The target is a NigD-like protein from Alistipes senegalensis. Its site consists of strands bearing aromatic, aliphatic and polar side chains, together with neighboring loops. The binder is a nanobody, whose three variable loops, CDR1 to CDR3, extend from a supporting framework.

Target sequence: MKKIGLFLIAAMTVFAFTSCNDSDNDYYTGSTLITVVPVENSNYYFRQDNGKTVYPSINLVSGYEIPKEEQRAIIYYSLLDSQQEGYDHNIKLFGIENILTKNVVLVDSQNELDEIGDDPIDVNRVWVGDGYINIIFEFPFNPTSKPHYINVIQNNIDKSTPNQKDYITLELRHNAYGDTKGYSYQGIAAFNINDIINSSYKGIYLRVKNTSGNIIFQKIELEEGYK

Starting nanobody: QVQLQESGGGLVQPGGSLRLSCAASGRTSGTRSASWFRQAPGKEREFVATADVRYATTFYADSVQGRFTVSRDNAKNTVYLQMNSLKPEDTAVYYCAILISDDDMTGTLYWGQGTQVTVSS

Predicted structure:
Amino acid sequence: MKKIGLFLIAAMTVFAFTSCNDSDNDYYTGSTLITVVPVENSNYYFRQDNGKTVYPSINLVSGYEIPKEEQRAIIYYSLLDSQQEGYDHNIKLFGIENILTKNVVLVDSQNELDEIGDDPIDVNRVWVGDGYINIIFEFPFNPTSKPHYINVIQNNIDKSTPNQKDYITLELRHNAYGDTKGYSYQGIAAFNINDIINSSYKGIYLRVKNTSGNIIFQKIELEEGYK
Amino acid sequence: QVQLQESGGGLVQPGGSLRLSCAASGRTSGTRSASWFRQAPGKEREFVATADVRYATTFYADSVQGRFTVSRDNAKNTVYLQMNSLKPEDTAVYYCAILISDDDMTGTLYWGQGTQVTVSS
Repeated sequence: MKKIGLFLIAAMTVFAFTSCNDSDNDYYTGSTLITVVPVENSNYYFRQDNGKTVYPSINLVSGYEIPKEEQRAIIYYSLLDSQQEGYDHNIKLFGIENILTKNVVLVDSQNELDEIGDDPIDVNRVWVGDGYINIIFEFPFNPTSKPHYINVIQNNIDKSTPNQKDYITLELRHNAYGDTKGYSYQGIAAFNINDIINSSYKGIYLRVKNTSGNIIFQKIELEEGYK
Repeated sequence: QVQLQESGGGLVQPGGSLRLSCAASGRTSGTRSASWFRQAPGKEREFVATADVRYATTFYADSVQGRFTVSRDNAKNTVYLQMNSLKPEDTAVYYCAILISDDDMTGTLYWGQGTQVTVSS
């Protein structure tokens, strides 16, 4: 990870602020999950789950590979009092950490379903924001094993759990590749639901096969006026 | 509304370890992040580490990456900084800070009074 050095932060903060109104809260440090939105000239801004936009007018991150498409990430920042025209927030950016960002997989065959797997996984938190279902999950993981395969799917071949009126059923799926013993690993991922959800849905039922051996459905309500 | 008290500082030889604690009291619901900063004599206060409460992620300054670990014990309302492989350059007053917010981008940052860490042979 590219990091801010302390002297560079202080020096760049003083130097970078000569053309802007700085806040007395240069030490104010926040973090939040956002969408990285690439724009022209190898530049980017951020979009919050509430639709507000964030521009890093002072950017202390080096070596970040700018995504070709929208990318979910956690940013580490401090707010600036100065405004950036066209954006809701202006920040000093200390760091960006991408999270696993994928599309929902439409599963139309048993072969696909077998590859995706159905190994146990626990959900610590799930919510919808900025067109993504966001999941903090947990499963046993041996660090020497291959990475596990995590997906959210729409299961078009198993009709035992049909969509309810106003609610779409999705499934959190896990292929551990046989790695069922190890230390607890916690991860976060986001799955794009824009092509799946329309304005007629009130929410999502998320099927989860948990590490206690139970299949549960977590209900996620969509806010009024979601697409 | 929130009071923070750091402890665990002291004198340690290079290569040694210390564990700092930051006990929070008062209204701590809505905590977004817990962070550590430090300030050496004659220098500006600098960021050290943060633990995000909502997403369970951590972020470290480059100078401490791999040596320091930030963590939180929700039951005790306490934030920790485990400092390993200490160097003379780590000598500073260490401050904890807790961001409490109902809003995604803004909030109130509460600071502790600081604890001295001295690394010398």

All structures and binding effects here are computed, and none has been tested experimentally. Numbering runs sequentially along each chain, without an antibody scheme. Every substitution is in the nanobody, and each variant is compared with the baseline, the best design so far.

## Positions 54 and 104

What happens on changing arginine 54 to asparagine in CDR2 and aspartate 104 to proline in CDR3?

Result: Predicted affinity is about the same, so the baseline stays. Position 54 loses hydrogen bonds to target Ser31 and Thr32, and position 104 loses those to target Thr32 and Gln48. In a shifted pose, Pro104 rests against Thr32 and takes over binder Met105's backbone bond to target Tyr77, perhaps compensating.

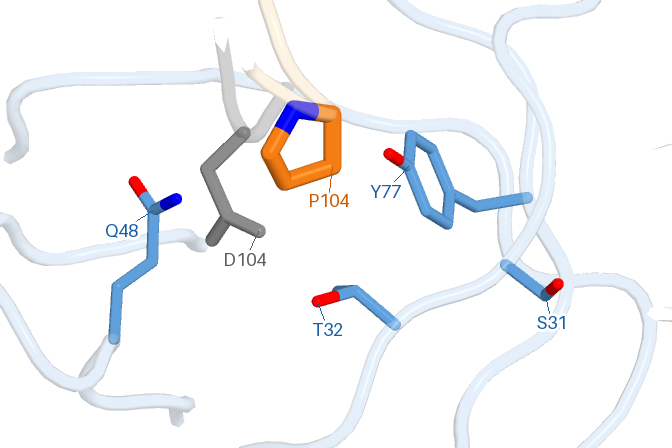
Aspartate 104 (gray) to proline (orange), with target Thr32, Gln48 and Tyr77 in blue. In every panel, a dashed line is a polar contact in that particular model; the text follows the consensus of the predictions, so the two can differ.

## Positions 33 and 107

How about serine 33 to leucine in CDR1, with glycine 107 to proline in CDR3?

Result: Predicted affinity falls sharply, and no reliable complex emerges. Ser33 only grazes the target, while Gly107's backbone hydrogen-bonds to target Tyr28. Leucine may crowd the interface, or proline may distort the loop.

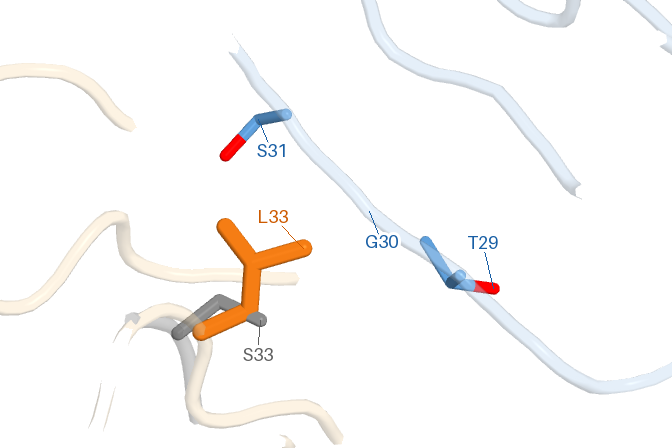
Serine 33 to leucine, overlaid on the baseline pose beside target Thr29, Gly30 and Ser31.

## Positions 35 and 57

What follows from serine 35 to arginine in CDR1 and threonine 57 to aspartate in CDR2?

Result: Predicted binding is much weaker, with the nanobody's placement uncertain. Ser35 lightly touches target Thr29, and Thr57 contacts target Ile74 and hydrogen-bonds to Tyr76. Either new charge could be hard to accommodate.

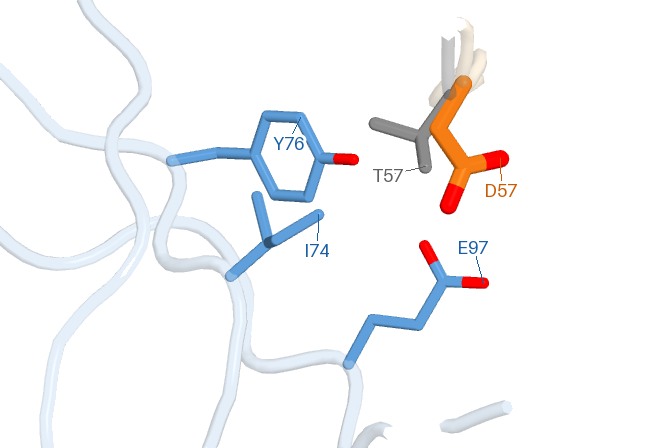
Threonine 57 to aspartate, overlaid on the baseline pose near target Ile74, Tyr76 and Glu97.

## Positions 55 and 99

What is the effect of tyrosine 55 to phenylalanine in CDR2 plus leucine 99 to phenylalanine in CDR3?

Result: The predicted effect is neutral, and neither substitution is kept. Phe55 loses the hydrogen bond to target Leu33's backbone but still nestles among Thr32, Leu33, Ile74, Trp127 and Ile188, suggesting the ring matters more than the hydroxyl. As the pose shifts, position 99 trades target Tyr28 for Thr29 and Gly30.

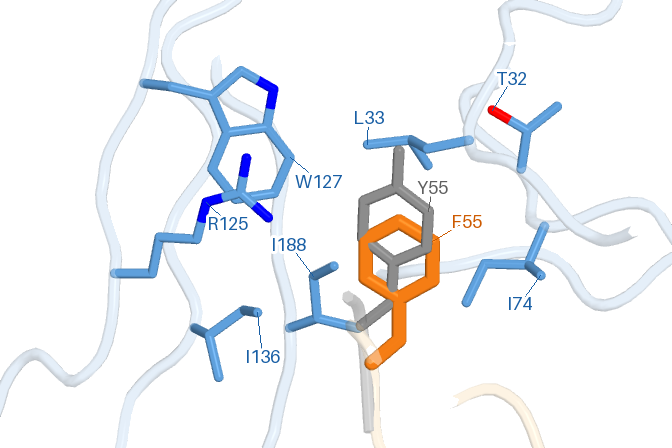
Tyrosine 55 to phenylalanine among target Leu33, Ile74, Trp127 and Ile188.

## Positions 57 and 99

And threonine 57 to leucine, with leucine 99 to alanine?

Result: Predicted affinity holds roughly steady, and the baseline stands. Position 57 leaves target Ile74 and Tyr76 for Ile188, while Ala99 still meets target Tyr28. The nanobody sits differently, making the individual substitutions hard to interpret.

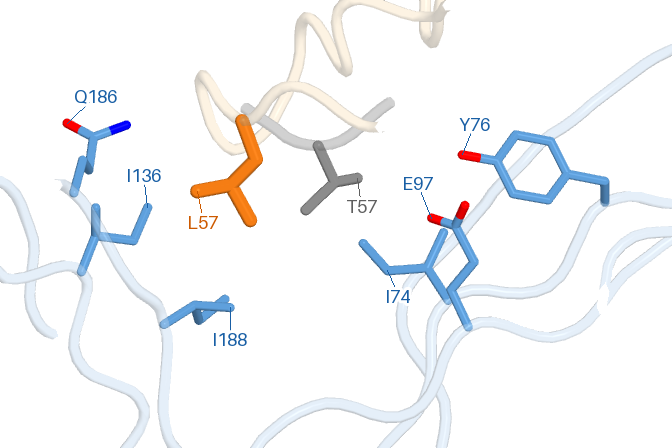
Threonine 57 to leucine, with target Ile74, Tyr76 and Ile188.

## Positions 99 and 107

How does CDR3 respond to leucine 99 to isoleucine and glycine 107 to lysine?

Result: Predicted affinity decreases greatly, leaving no dependable pose. Both original residues contact target Tyr28. Since position 99 accepts other side chains, losing the small, flexible glycine is the likelier cause.

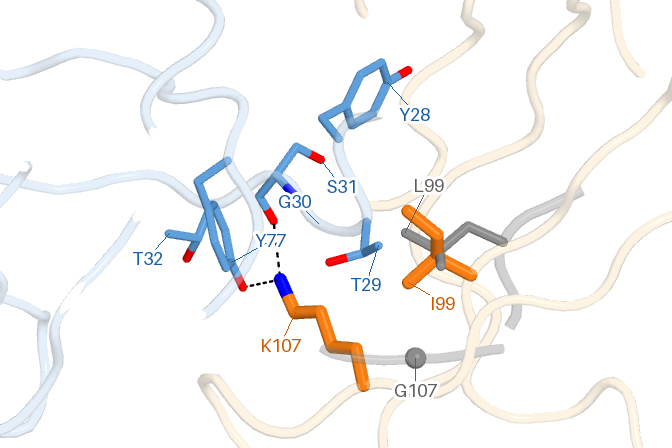
Leucine 99 to isoleucine and glycine 107 to lysine, with target Tyr28, Thr29 and Tyr77.

## Positions 55 and 59

What about tyrosine 55 to isoleucine and phenylalanine 59 to glutamate, both in CDR2?

Result: The predicted effect is strongly negative, and the binding arrangement is unresolved. Two rings disappear: Tyr55 from the patch around target Trp127, and Phe59 from target Tyr76, Phe94 and Gly95. Charged glutamate probably suits that aromatic surface poorly.

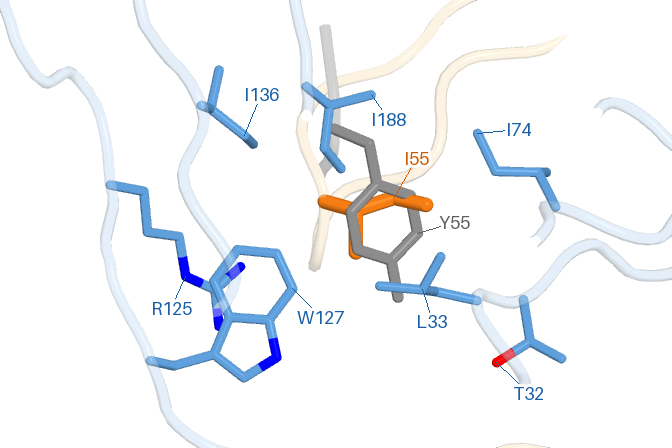
Tyrosine 55 to isoleucine, with target Leu33, Ile74 and Trp127.

## Positions 54 and 55

What comes of arginine 54 to lysine alongside tyrosine 55 to glycine?

Result: Predicted binding is far weaker, with no trustworthy pose. Lysine preserves the positive charge, but glycine has no side chain to cover the target's hydrophobic patch, plausibly the greater loss.

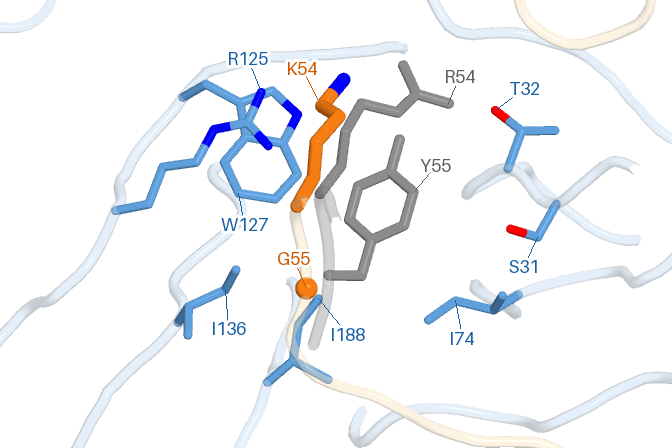
Arginine 54 to lysine and tyrosine 55 to glycine, overlaid on the baseline pose near target Ser31, Thr32 and Trp127.

## Position 109

What does leucine 109 to glutamine, in CDR3, do alone?

Result: Predicted affinity increases, making this the new baseline. Gln109 keeps the contact with target Tyr28 and adds a hydrogen bond to Thr29's backbone, which leucine's side chain cannot make. That may explain the gain, although the pose also shifts: binder Met105 gains a backbone bond to target Tyr28, and binder Tyr55 loses its bond to target Leu33.

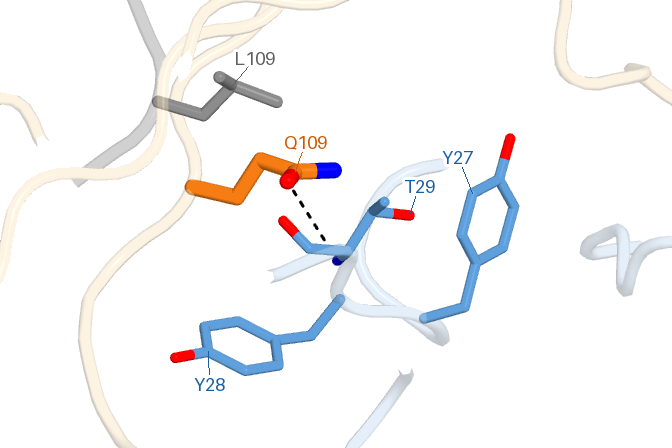
Leucine 109 to glutamine beside target Tyr27, Tyr28 and Thr29.

## Positions 52 and 109

What if aspartate 52 to asparagine, in CDR2, accompanies glutamine 109 to leucine?

Result: Predicted affinity falls steeply. Leu109 gives up the bond to target Thr29, while Asn52 still hydrogen-bonds to target Ser31 but fits less snugly. The pose shifts, and binder Arg54 and Thr57 each lose a hydrogen bond. Both substitutions may contribute.

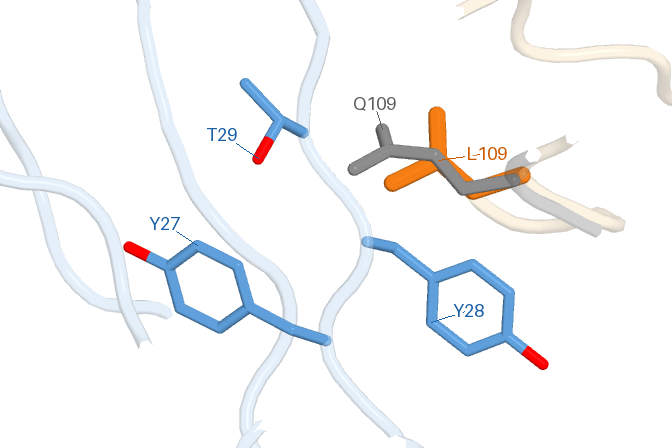
Glutamine 109 to leucine beside target Tyr27, Tyr28 and Thr29.

## Positions 55 and 105

How does tyrosine 55 to tryptophan fare with methionine 105 to valine in CDR3?

Result: Predicted binding is much weaker, and the nanobody cannot be placed reliably. Met105 reaches target Gln48, Val54, Tyr77 and His89. Valine may be too short for this, or tryptophan too bulky for Tyr55's place.

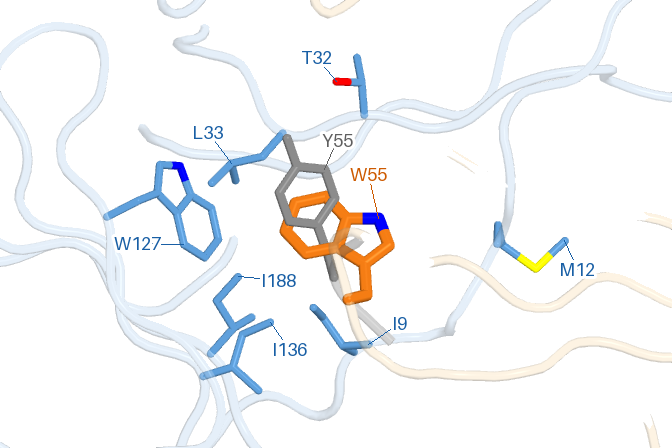
Tyrosine 55 to tryptophan, with target Leu33, Trp127 and Ile188.

## Positions 52 and 55

What happens with aspartate 52 to glutamate and tyrosine 55 to glutamate?

Result: Predicted affinity decreases sharply, without a convincing complex. Glu55 would bring charge to a hydrophobic patch, and the longer Glu52 might overshoot target Ser31.

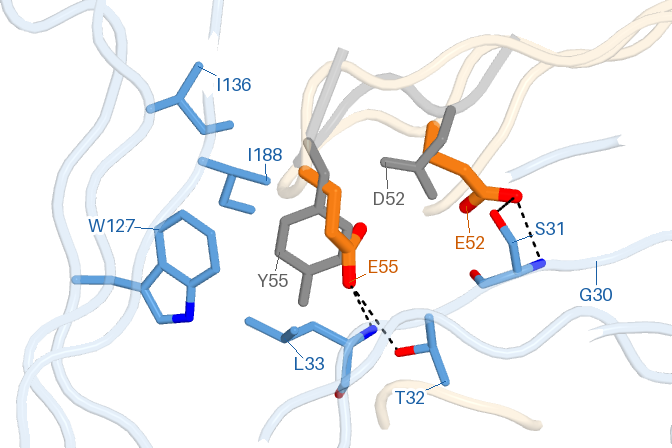
Aspartate 52 and tyrosine 55 to glutamate, with target Ser31, Leu33 and Trp127.

## Positions 54 and 102

How about arginine 54 to glutamate, with aspartate 102 to glutamate in CDR3?

Result: Predicted affinity rises, and both substitutions join the baseline. Position 54 exchanges hydrogen bonds to target Ser31 and Thr32 for a salt bridge with target Arg125. Position 102 makes no lasting contact either way, so the charge pairing is the likelier explanation, though it is never tested alone.

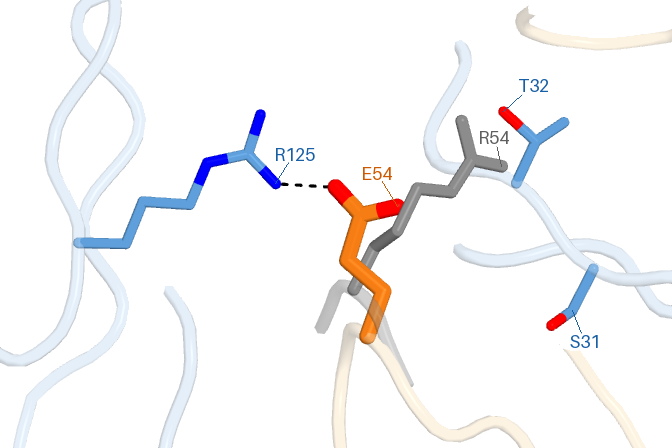
Arginine 54 to glutamate, with target Ser31, Thr32 and Arg125.

## Positions 54 and 109

What follows from glutamate 54 to aspartate and glutamine 109 to tryptophan?

Result: The predicted effect is negative. The shorter Asp54 loses the salt bridge to target Arg125. In this baseline, Gln109 hydrogen-bonds to target Asp26 and Thr29 and lies against Tyr27 through Tyr28 to Thr29. Trp109, in a shifted pose, touches and bonds to Tyr28 alone. Either loss could matter.

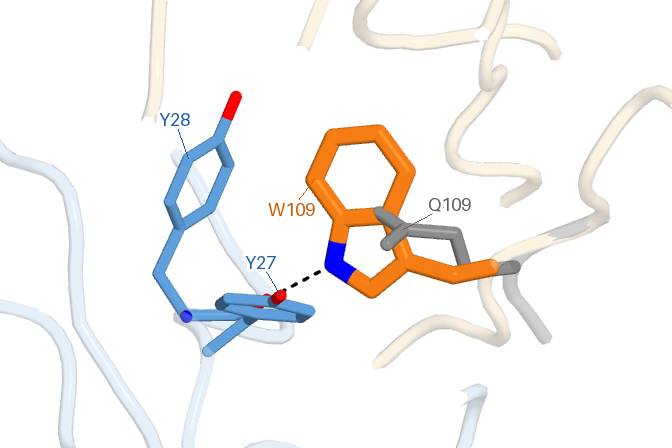
Glutamine 109 to tryptophan near target Tyr27 and Tyr28, with the baseline overlaid on the new pose.

## Positions 53 and 56

What do valine 53 to asparagine and alanine 56 to asparagine do in CDR2?

Result: Predicted binding is stronger, and both are carried forward. Their own contacts do not explain why: before and after, position 53 has no steady partner and position 56 only brushes target Gln186. Elsewhere, binder Asp104 gains a hydrogen bond to target Asn50 and binder Met105 reaches target Leu79, though binder Glu44 approaches the like-charged target Asp24.

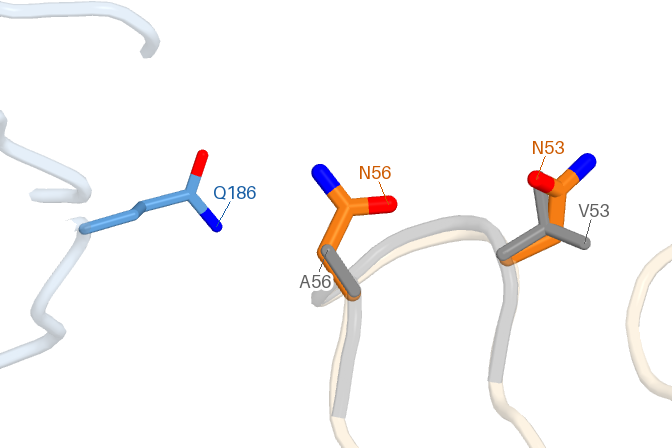
Valine 53 and alanine 56 to asparagine, with target Gln186.

## Positions 52 and 108

What is the effect of aspartate 52 to asparagine with threonine 108 to lysine in CDR3?

Result: Predicted affinity falls greatly. Asn52 actually adds a hydrogen bond to target Ser31's backbone, position 108 has no stable contact, and other contacts come and go, so the cause is unclear. Both substitutions make the nanobody more positive, which may play a part.

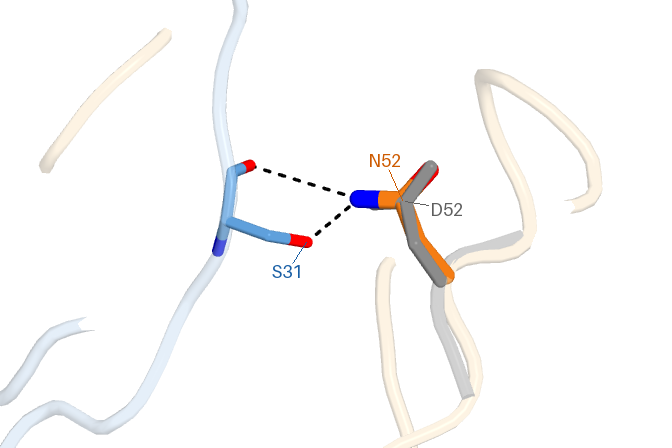
Aspartate 52 to asparagine beside target Ser31.

## What the predictions favor

The best design combines five substitutions: valine 53 to asparagine, arginine 54 to glutamate, alanine 56 to asparagine, aspartate 102 to glutamate and leucine 109 to glutamine. Its predicted binding is much stronger than the starting nanobody's, and its interface is modeled with confidence.

Final nanobody: QVQLQESGGGLVQPGGSLRLSCAASGRTSGTRSASWFRQAPGKEREFVATADNEYNTTFYADSVQGRFTVSRDNAKNTVYLQMNSLKPEDTAVYYCAILISEDDMTGTQYWGQGTQVTVSS

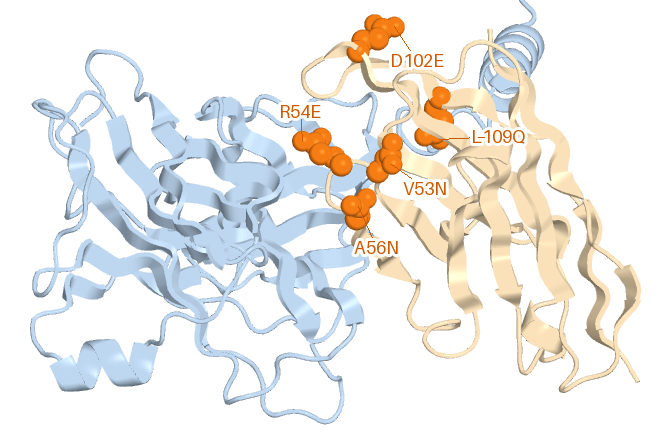
The final complex, with the target pale blue, the nanobody pale orange and substituted side chains as orange spheres.

In CDR2, the predictions favor tyrosine or phenylalanine at 55 against the target's hydrophobic patch, Phe59 against target Tyr76 and Phe94, and glutamate at 54, long enough to reach target Arg125. They also favor the asparagine pair at 53 and 56, for unclear reasons. In CDR3, they favor the long, flexible Met105 and glutamine at 109, which both packs and hydrogen-bonds along the target backbone and is the only gain isolated by a single substitution.

They discourage replacing binder Asp52 or Gly107, removing or enlarging the ring at 55, and adding charge at 35, 57 or 59. Each warning comes from paired substitutions, so the blame on any one position remains an inference.